The target is a DUF1491 domain-containing protein from Hyphomicrobiales.

Target sequence: MRLKAGIWVSAYLRRCAVEGAYATLRRRGAEEAGAIFVVIDCLDGRQALFGPAPQSEISDDGIDRLWTRMHAEDWLDGLAVSTRLQREMAFDPDIWIVDVEDRAGRNFLDLAPGA

Starting minibinder sequence: SNLNNYFIIIKYEIDGKIKYAVVFFFKNEDGEWKSDIIKIDEDGDEIDEELTDEEYEKVYNKGLALLKKAIQ

Modelled complex:
């Protein structure tokens, strides 16, 4: 049995709430295996976009997902993030989009090396 | 590798019935492990039911043992 994307998203929203970050589901994707994108909004014009990274190793025991920053810059403005997400949705209409509002810019993700 | 988020699917038995749950372990800013549990059916879909104390103990203890192996 594999962890469904919808379960991961549900758990992530709850984790963000525990940490005091406000997270909402912008777009529902395919329940089983839709790719998940996370937008971090610092609420001061800075945003960051994280998307799925190639998994180098996935154990049966717990490792599920790694993320990579989808841009070379540390931060993007909201237009740049929106433009990139429009391209991702056009390429794959089954993606999930989660928005996280956190003034410190915390992402609560496990990042792939070199991201 | 020391990740901050672990999802562990647990198969367990209550009164001869096979049940499933996901244990989500995460490390907070203080470095403390926290957990949450989501009941799922055999197809991996969420079940909106609370765990009994017996179920929680079984699922949490099994999940914790697997977490310790994963972070070794």

All structures and effects described here come from structure prediction rather than measurement, and real binding may differ.

The first round changed the binder's Asn4 to Thr and Glu42 to Lys, and computed binding went up. Asn4, in a loop, had held the target's Asp110 through its backbone alone. Thr kept that hydrogen bond and added one from its hydroxyl, a good partner for a carboxylate. Position 42 only grazed the target's Met1 before and after, so Thr4 was the likelier contributor, though neither edit was tested alone. This design became the current lead.

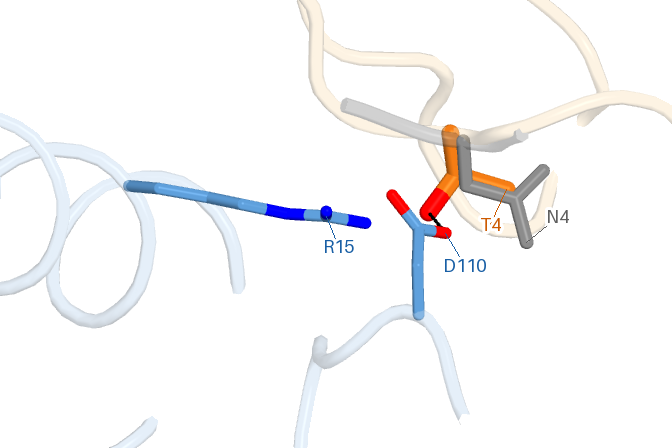
Asn4 to Thr near the target's Arg15 and Asp110, with the old side chain gray, the new one orange and target residues blue. These views use one predicted model apiece and draw its polar contacts as dashes; some don't hold up in repeat predictions, and the text doesn't count them.

Round two, Asp41 to Asn, left predicted affinity about the same. Both side chains merely brushed the target's Met1, so the charge on this loop residue seemed to matter little. The edit was not kept.

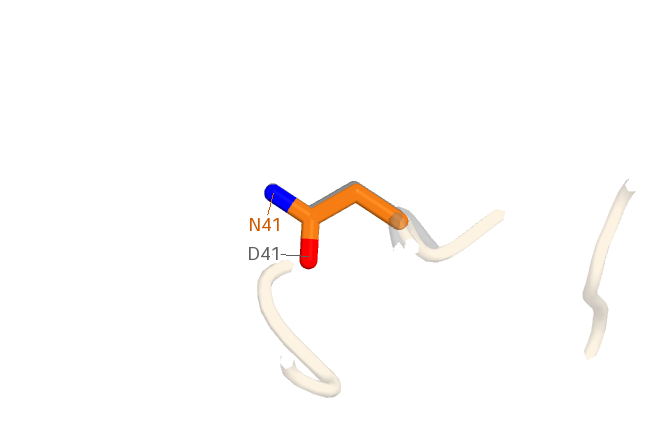
Asp41 to Asn, with no target residue close enough to draw.

Next came Asn28 to Arg, Ile38 to Met and Asp41 to Ile, which together scored far below the current lead. The variant could not be placed reliably on the target. Ile38, on the third strand, had packed against Ile7, Ala11 and Arg14 of a target helix, where flexible Met may have fitted less well. Arg28 also put a positive charge near the target's Arg15, so the cause remained open.

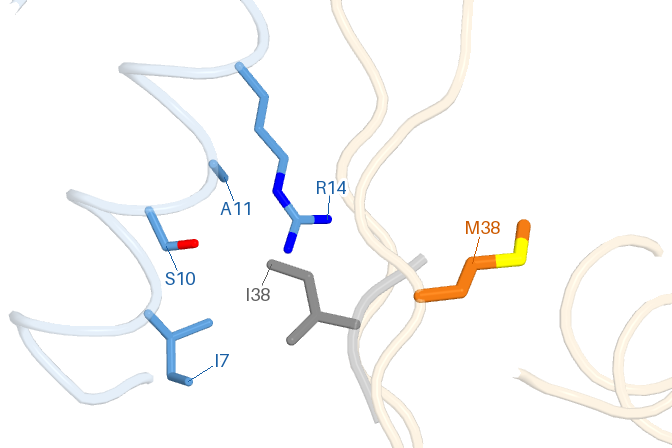
Ile38 to Met, overlaid on the earlier pose beside the target's Ile7, Ser10, Ala11 and Arg14.

With Phe7 to Val, Glu29 to Tyr and Glu46 to Lys in round four, predicted affinity decreased sharply. Phe7, on the first strand, had lain against the target's Leu3, Trp8 and Ala11, and the smaller Val no longer reached the last two. Tyr29 packed on the target's Arg106 and Phe108 but gave up the salt bridge to Arg106, while Lys46 lost the one to the target's Arg14. Poorer packing and lost charge pairing could both have contributed.

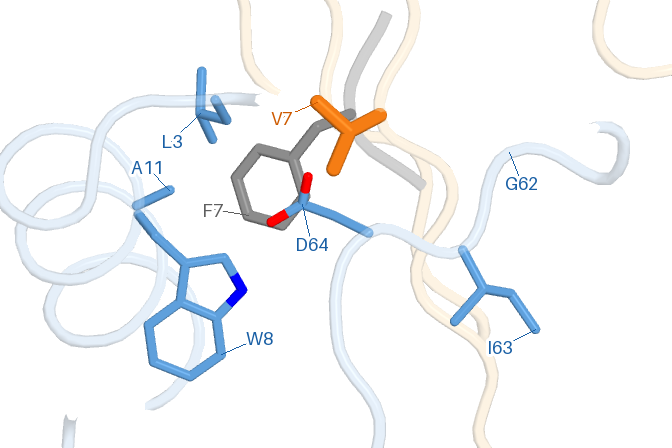
Phe7 to Val among the target's Leu3, Trp8, Ala11 and Gly62 to Asp64.

Round five paired Asn5 to Tyr with Phe7 to Ile and gave a much poorer predicted binder. The small amide of Asn5 had hydrogen-bonded to the target's Arg15, Asp110 and the backbone of Phe108. Tyr engaged only Arg15, and the new Ile only the target's Ala11. The whole binder shifted, pulling Thr4 off the target's Asp110, which suggested that these first-strand residues helped set the pose.

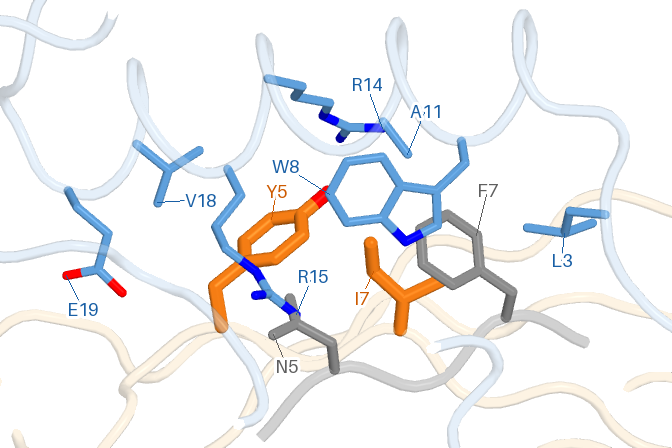
Phe7 to Ile and Asn5 to Tyr, with target residues including Leu3, Trp8, Ala11 and Arg15.

Computed binding went down steeply in round six, on changing Phe26 to Asp and Lys42 to Thr. No dependable pose emerged. Phe26, on the second strand, had covered the target's Arg15 and Val18, and a short carboxylate would be a poor substitute against that valine. Since position 42 hardly met the target, losing the ring was the more plausible cause.

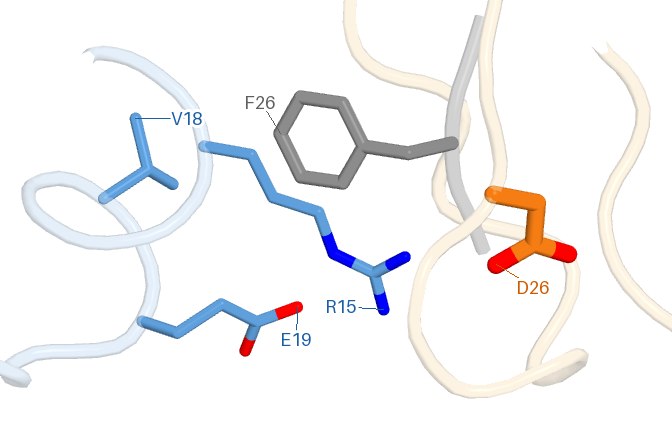
Phe26 to Asp, superimposed on the earlier pose by the target's Arg15, Val18 and Glu19.

Asp43 to Glu, in round seven, scored level with the current lead and was set aside. This loop residue bonded to the target's Lys4 through its backbone, which the longer side chain left undisturbed.

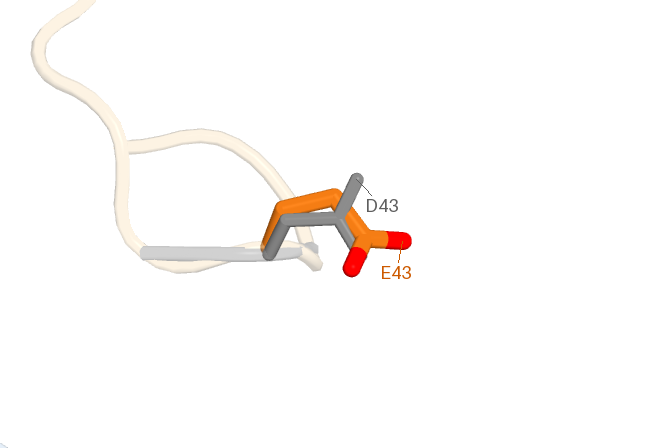
Asp43 to Glu, with no target residue near enough to show.

Round eight changed Thr4 to Phe alone, and predicted affinity decreased greatly. The backbone hydrogen bond to the target's Asp110 survived, but the side-chain bond vanished, and the binder's Leu3 came away from the target's Asp64. A bulky nonpolar ring apparently suited this acidic spot far less than a small hydroxyl did.

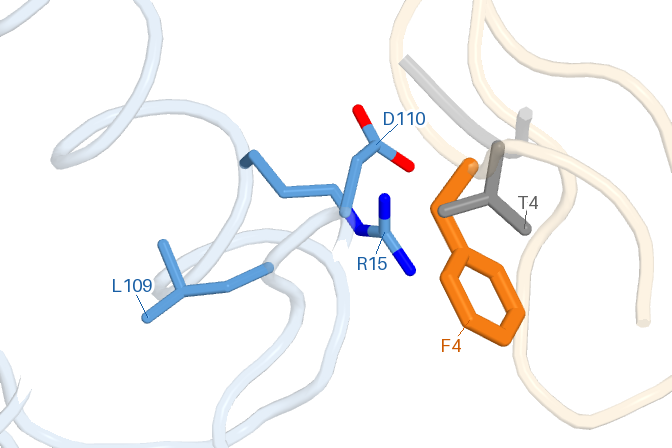
Thr4 to Phe beside the target's Arg15, Leu109 and Asp110.

In round nine, Asp43 to Met made no real difference to computed binding and was not adopted. The backbone bond to the target's Lys4 again persisted, so even the negative charge here appeared dispensable.

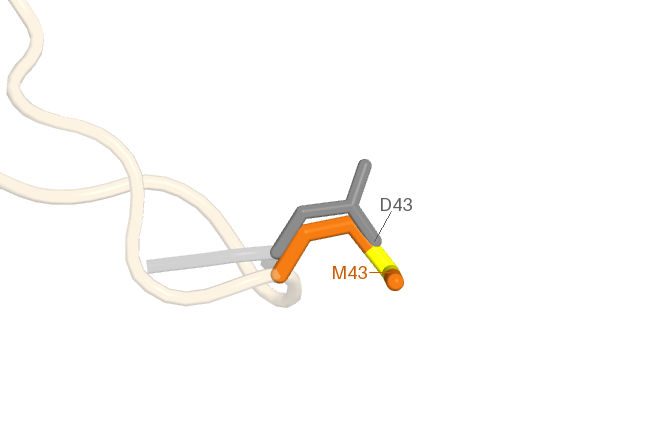
Asp43 to Met, with no target residue within drawing range.

Round ten combined Phe7 to Leu, Phe24 to Ile and Phe26 to Gly, and the variant scored far below the current lead. Its placement on the target was uncertain. The rings had spread along the target from Leu3 and Trp8, past Ala11 and Arg15, to Val18. Shrinking them all probably removed too much packing surface, though the share of each edit could not be separated.

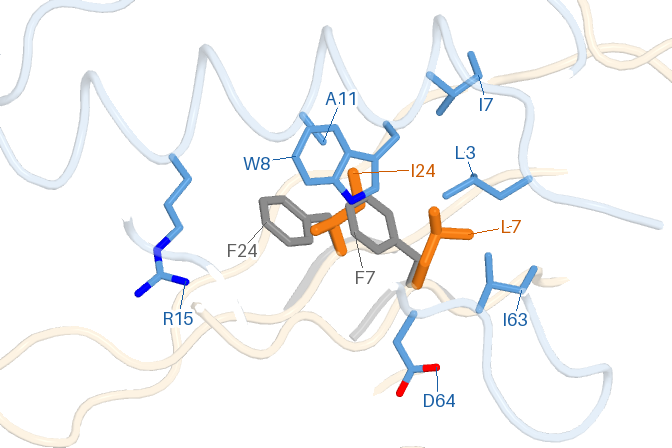
Phe7 to Leu and Phe24 to Ile, laid on the earlier pose near the target's Leu3, Trp8, Ala11 and Arg15.

Phe24 to Gln, Gly44 to Arg and Glu46 to Arg made a far poorer predicted binder in round eleven. Gln scarcely reached the target's Ala11 and Arg15, where Phe had packed. Arg46 hydrogen-bonded to the target's Ser10 but faced Arg14 with a like charge in place of a salt bridge, and the binder's Asn5 lost its side-chain bonds. Arg44 reached the target's Met1, Arg2 and Lys4 and paired with Glu32, yet those gains evidently did not compensate.

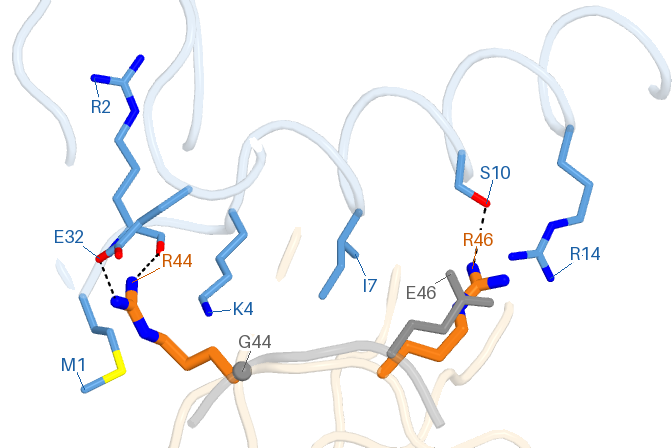
Gly44 to Arg and Glu46 to Arg, with target residues including Arg2, Lys4, Ser10, Arg14 and Glu32.

Round twelve tried Ile38 to Glu by itself. Computed binding went down heavily, and the complex could no longer be modelled with confidence. The target's Arg14 might have seemed to invite an acid, but Ile38 had also rested on the target's Ile7 and Ala11. Burying a charge against that nonpolar patch was probably too costly.

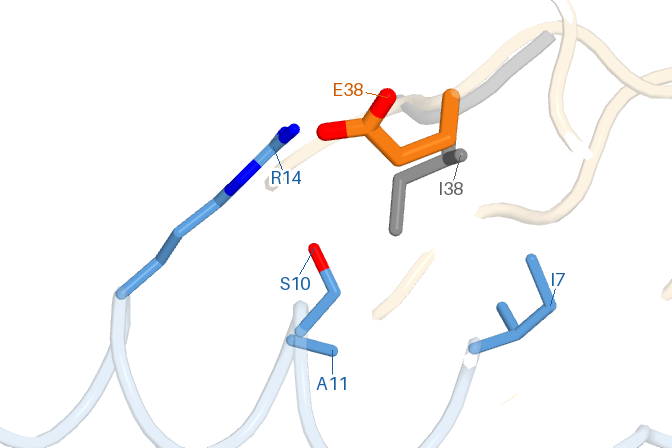
Ile38 to Glu, placed on the earlier pose against the target's Ile7, Ser10, Ala11 and Arg14.

Predicted affinity decreased markedly with Phe26 to Tyr and Glu46 to Asp in round thirteen. These conservative edits left no credible pose to inspect. The added hydroxyl may have been hard to accommodate by the target's Arg15 and Val18, or Asp may have been too short to reach the target's Ile7 and Arg14, but the contacts could not settle it.

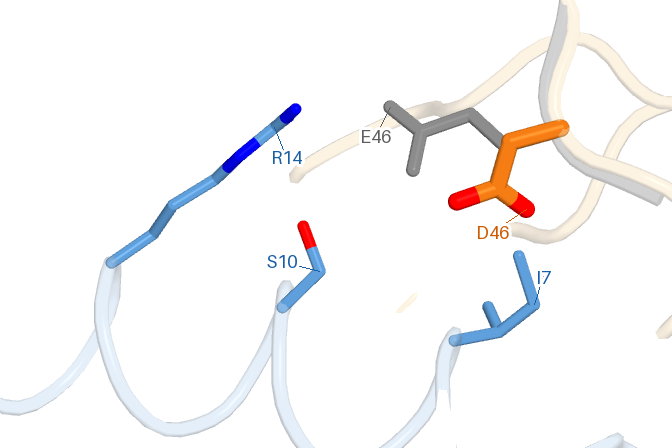
Glu46 to Asp, overlaid on the earlier pose near the target's Ile7, Ser10 and Arg14.

Round fourteen, Asp43 to Trp with Gly44 to Trp, scored well below the current lead, a large drop. Trp43 kept the backbone bond to the target's Lys4, and Trp44 packed on the target's Met1. However, the binder's Tyr20 lost Met1, and both Ile38 and Glu46 let go of the target's Arg14. Position 43 had tolerated other side chains, so crowding at the former glycine was a reasonable suspect.

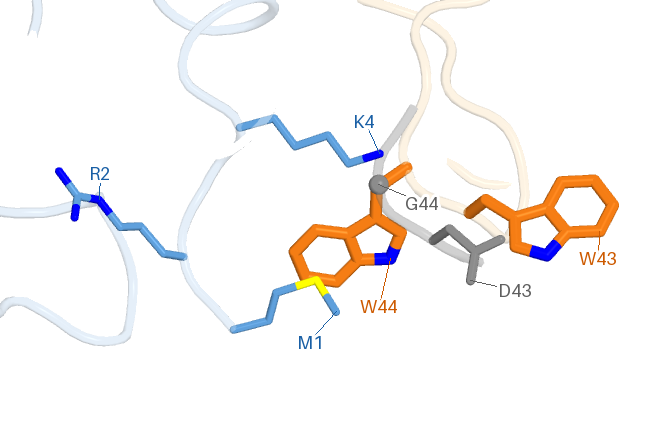
Gly44 to Trp and Asp43 to Trp by the target's Met1, Arg2 and Lys4.

Round fifteen brought Leu3 to Arg, Ile47 to Leu and Ala70 to Lys, and predicted affinity increased. The binder's Leu3 had lain against the target's Asp64 and Asp110 without answering their charge. Arg kept that packing and formed a salt bridge with Asp64. Lys70, on the binder's helix, paired with the target's Asp61, where Ala had made no steady contact, while position 47 remained uninvolved. Matching these acidic loops probably helped, although no edit was isolated. All three passed into the current lead.

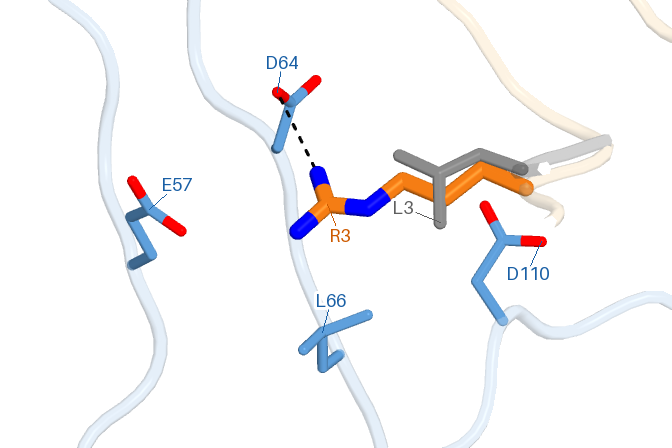
Leu3 to Arg among the target's Glu57, Asp64, Leu66 and Asp110.

After Asn5 to His and Ile38 to Trp in round sixteen, computed binding went down a long way. His still hydrogen-bonded to the target's Arg15 and Asp110, but lost the bond to Phe108 and its own backbone bond to Asp110. Trp38 packed only on the target's Ala11, giving up Ile7 and Arg14, and the binder's Asp43 and Glu46 lost their bonds nearby. Either larger side chain could have spoiled a close fit.

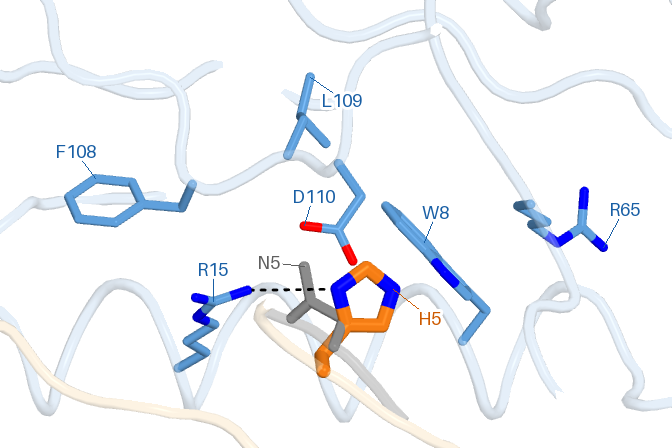
Asn5 to His, with target residues including Arg15, Phe108 and Asp110.

Round seventeen changed Phe24 to Val, Ile37 to Thr and Lys42 to Arg, with predicted affinity essentially unchanged. Val barely met the target's Ala11, Thr37 gained a backbone hydrogen bond to the target's Arg14, and position 42 stayed peripheral. The salt bridge from the binder's Glu46 was lost too. Unless gains masked the losses, neither that bridge nor a ring at position 24 was essential. The current lead stayed as it was.

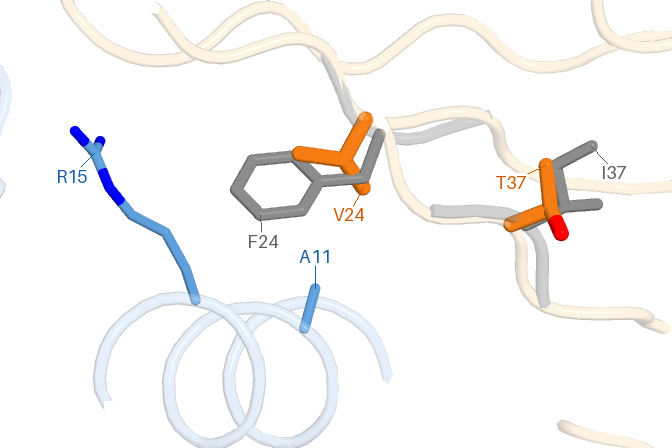
Phe24 to Val and Ile37 to Thr, with the target's Ala11 and Arg15.

In round eighteen, Phe24 to His gave a better predicted binder and was kept. His packed on the target's Ala11 and Arg15 as Phe had. Nearby, the binder's Ile38 exchanged the target's Ile7 for Ser10 and Glu46 gained a hydrogen bond to Ser10, while Thr4 and Asn5 each lost a bond. A smaller, more polar ring may have settled more comfortably, but the contacts did not clearly explain the gain.

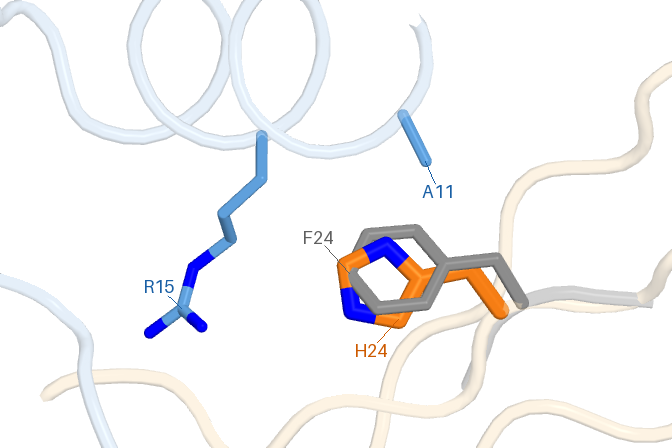
Phe24 to His against the target's Ala11 and Arg15.

That design was the best overall, a far better predicted binder than the start, with a confidently modelled interface. It carried Arg3, Thr4, His24, Lys42, Leu47 and Lys70.

Final minibinder sequence: SNRTNYFIIIKYEIDGKIKYAVVHFFKNEDGEWKSDIIKIDKDGDELDEELTDEEYEKVYNKGLALLKKKIQ

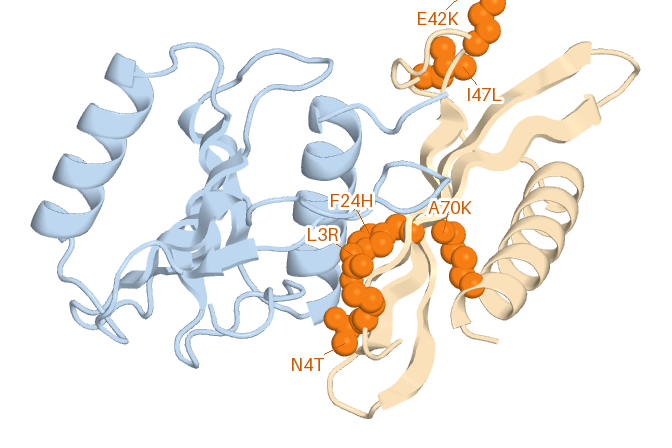
The final complex, with the target pale blue, the binder pale orange and side chains differing from the start as orange spheres.

The predictions favored a binder whose strands packed closely along the target's helix, with Phe7 against the target's Leu3, Trp8 and Ala11, Phe26 against Arg15 and Val18, and a compact nonpolar Ile38 against Ala11 and Arg14. His was preferred to Phe at binder position 24. Around the target's Asp110 they favored small hydrogen-bonding residues, Thr4 and Asn5. The best design also matched charges, with its Arg3 and Lys70 facing the target's Asp64 and Asp61, and its Glu29, Asp36, Asp45 and Glu46 facing the target's Arg106, Arg14 and Lys4. Binder positions 41 to 43 appeared fairly permissive.

The clearest things to avoid, by these predictions, were a bulky ring at binder position 4 and an acid at 38. On the weaker evidence of combined edits, they also argued against shrinking Phe7, replacing Phe26, enlarging Asn5, Ile38 or Gly44, and putting a positive charge at 46, opposite the target's Arg14.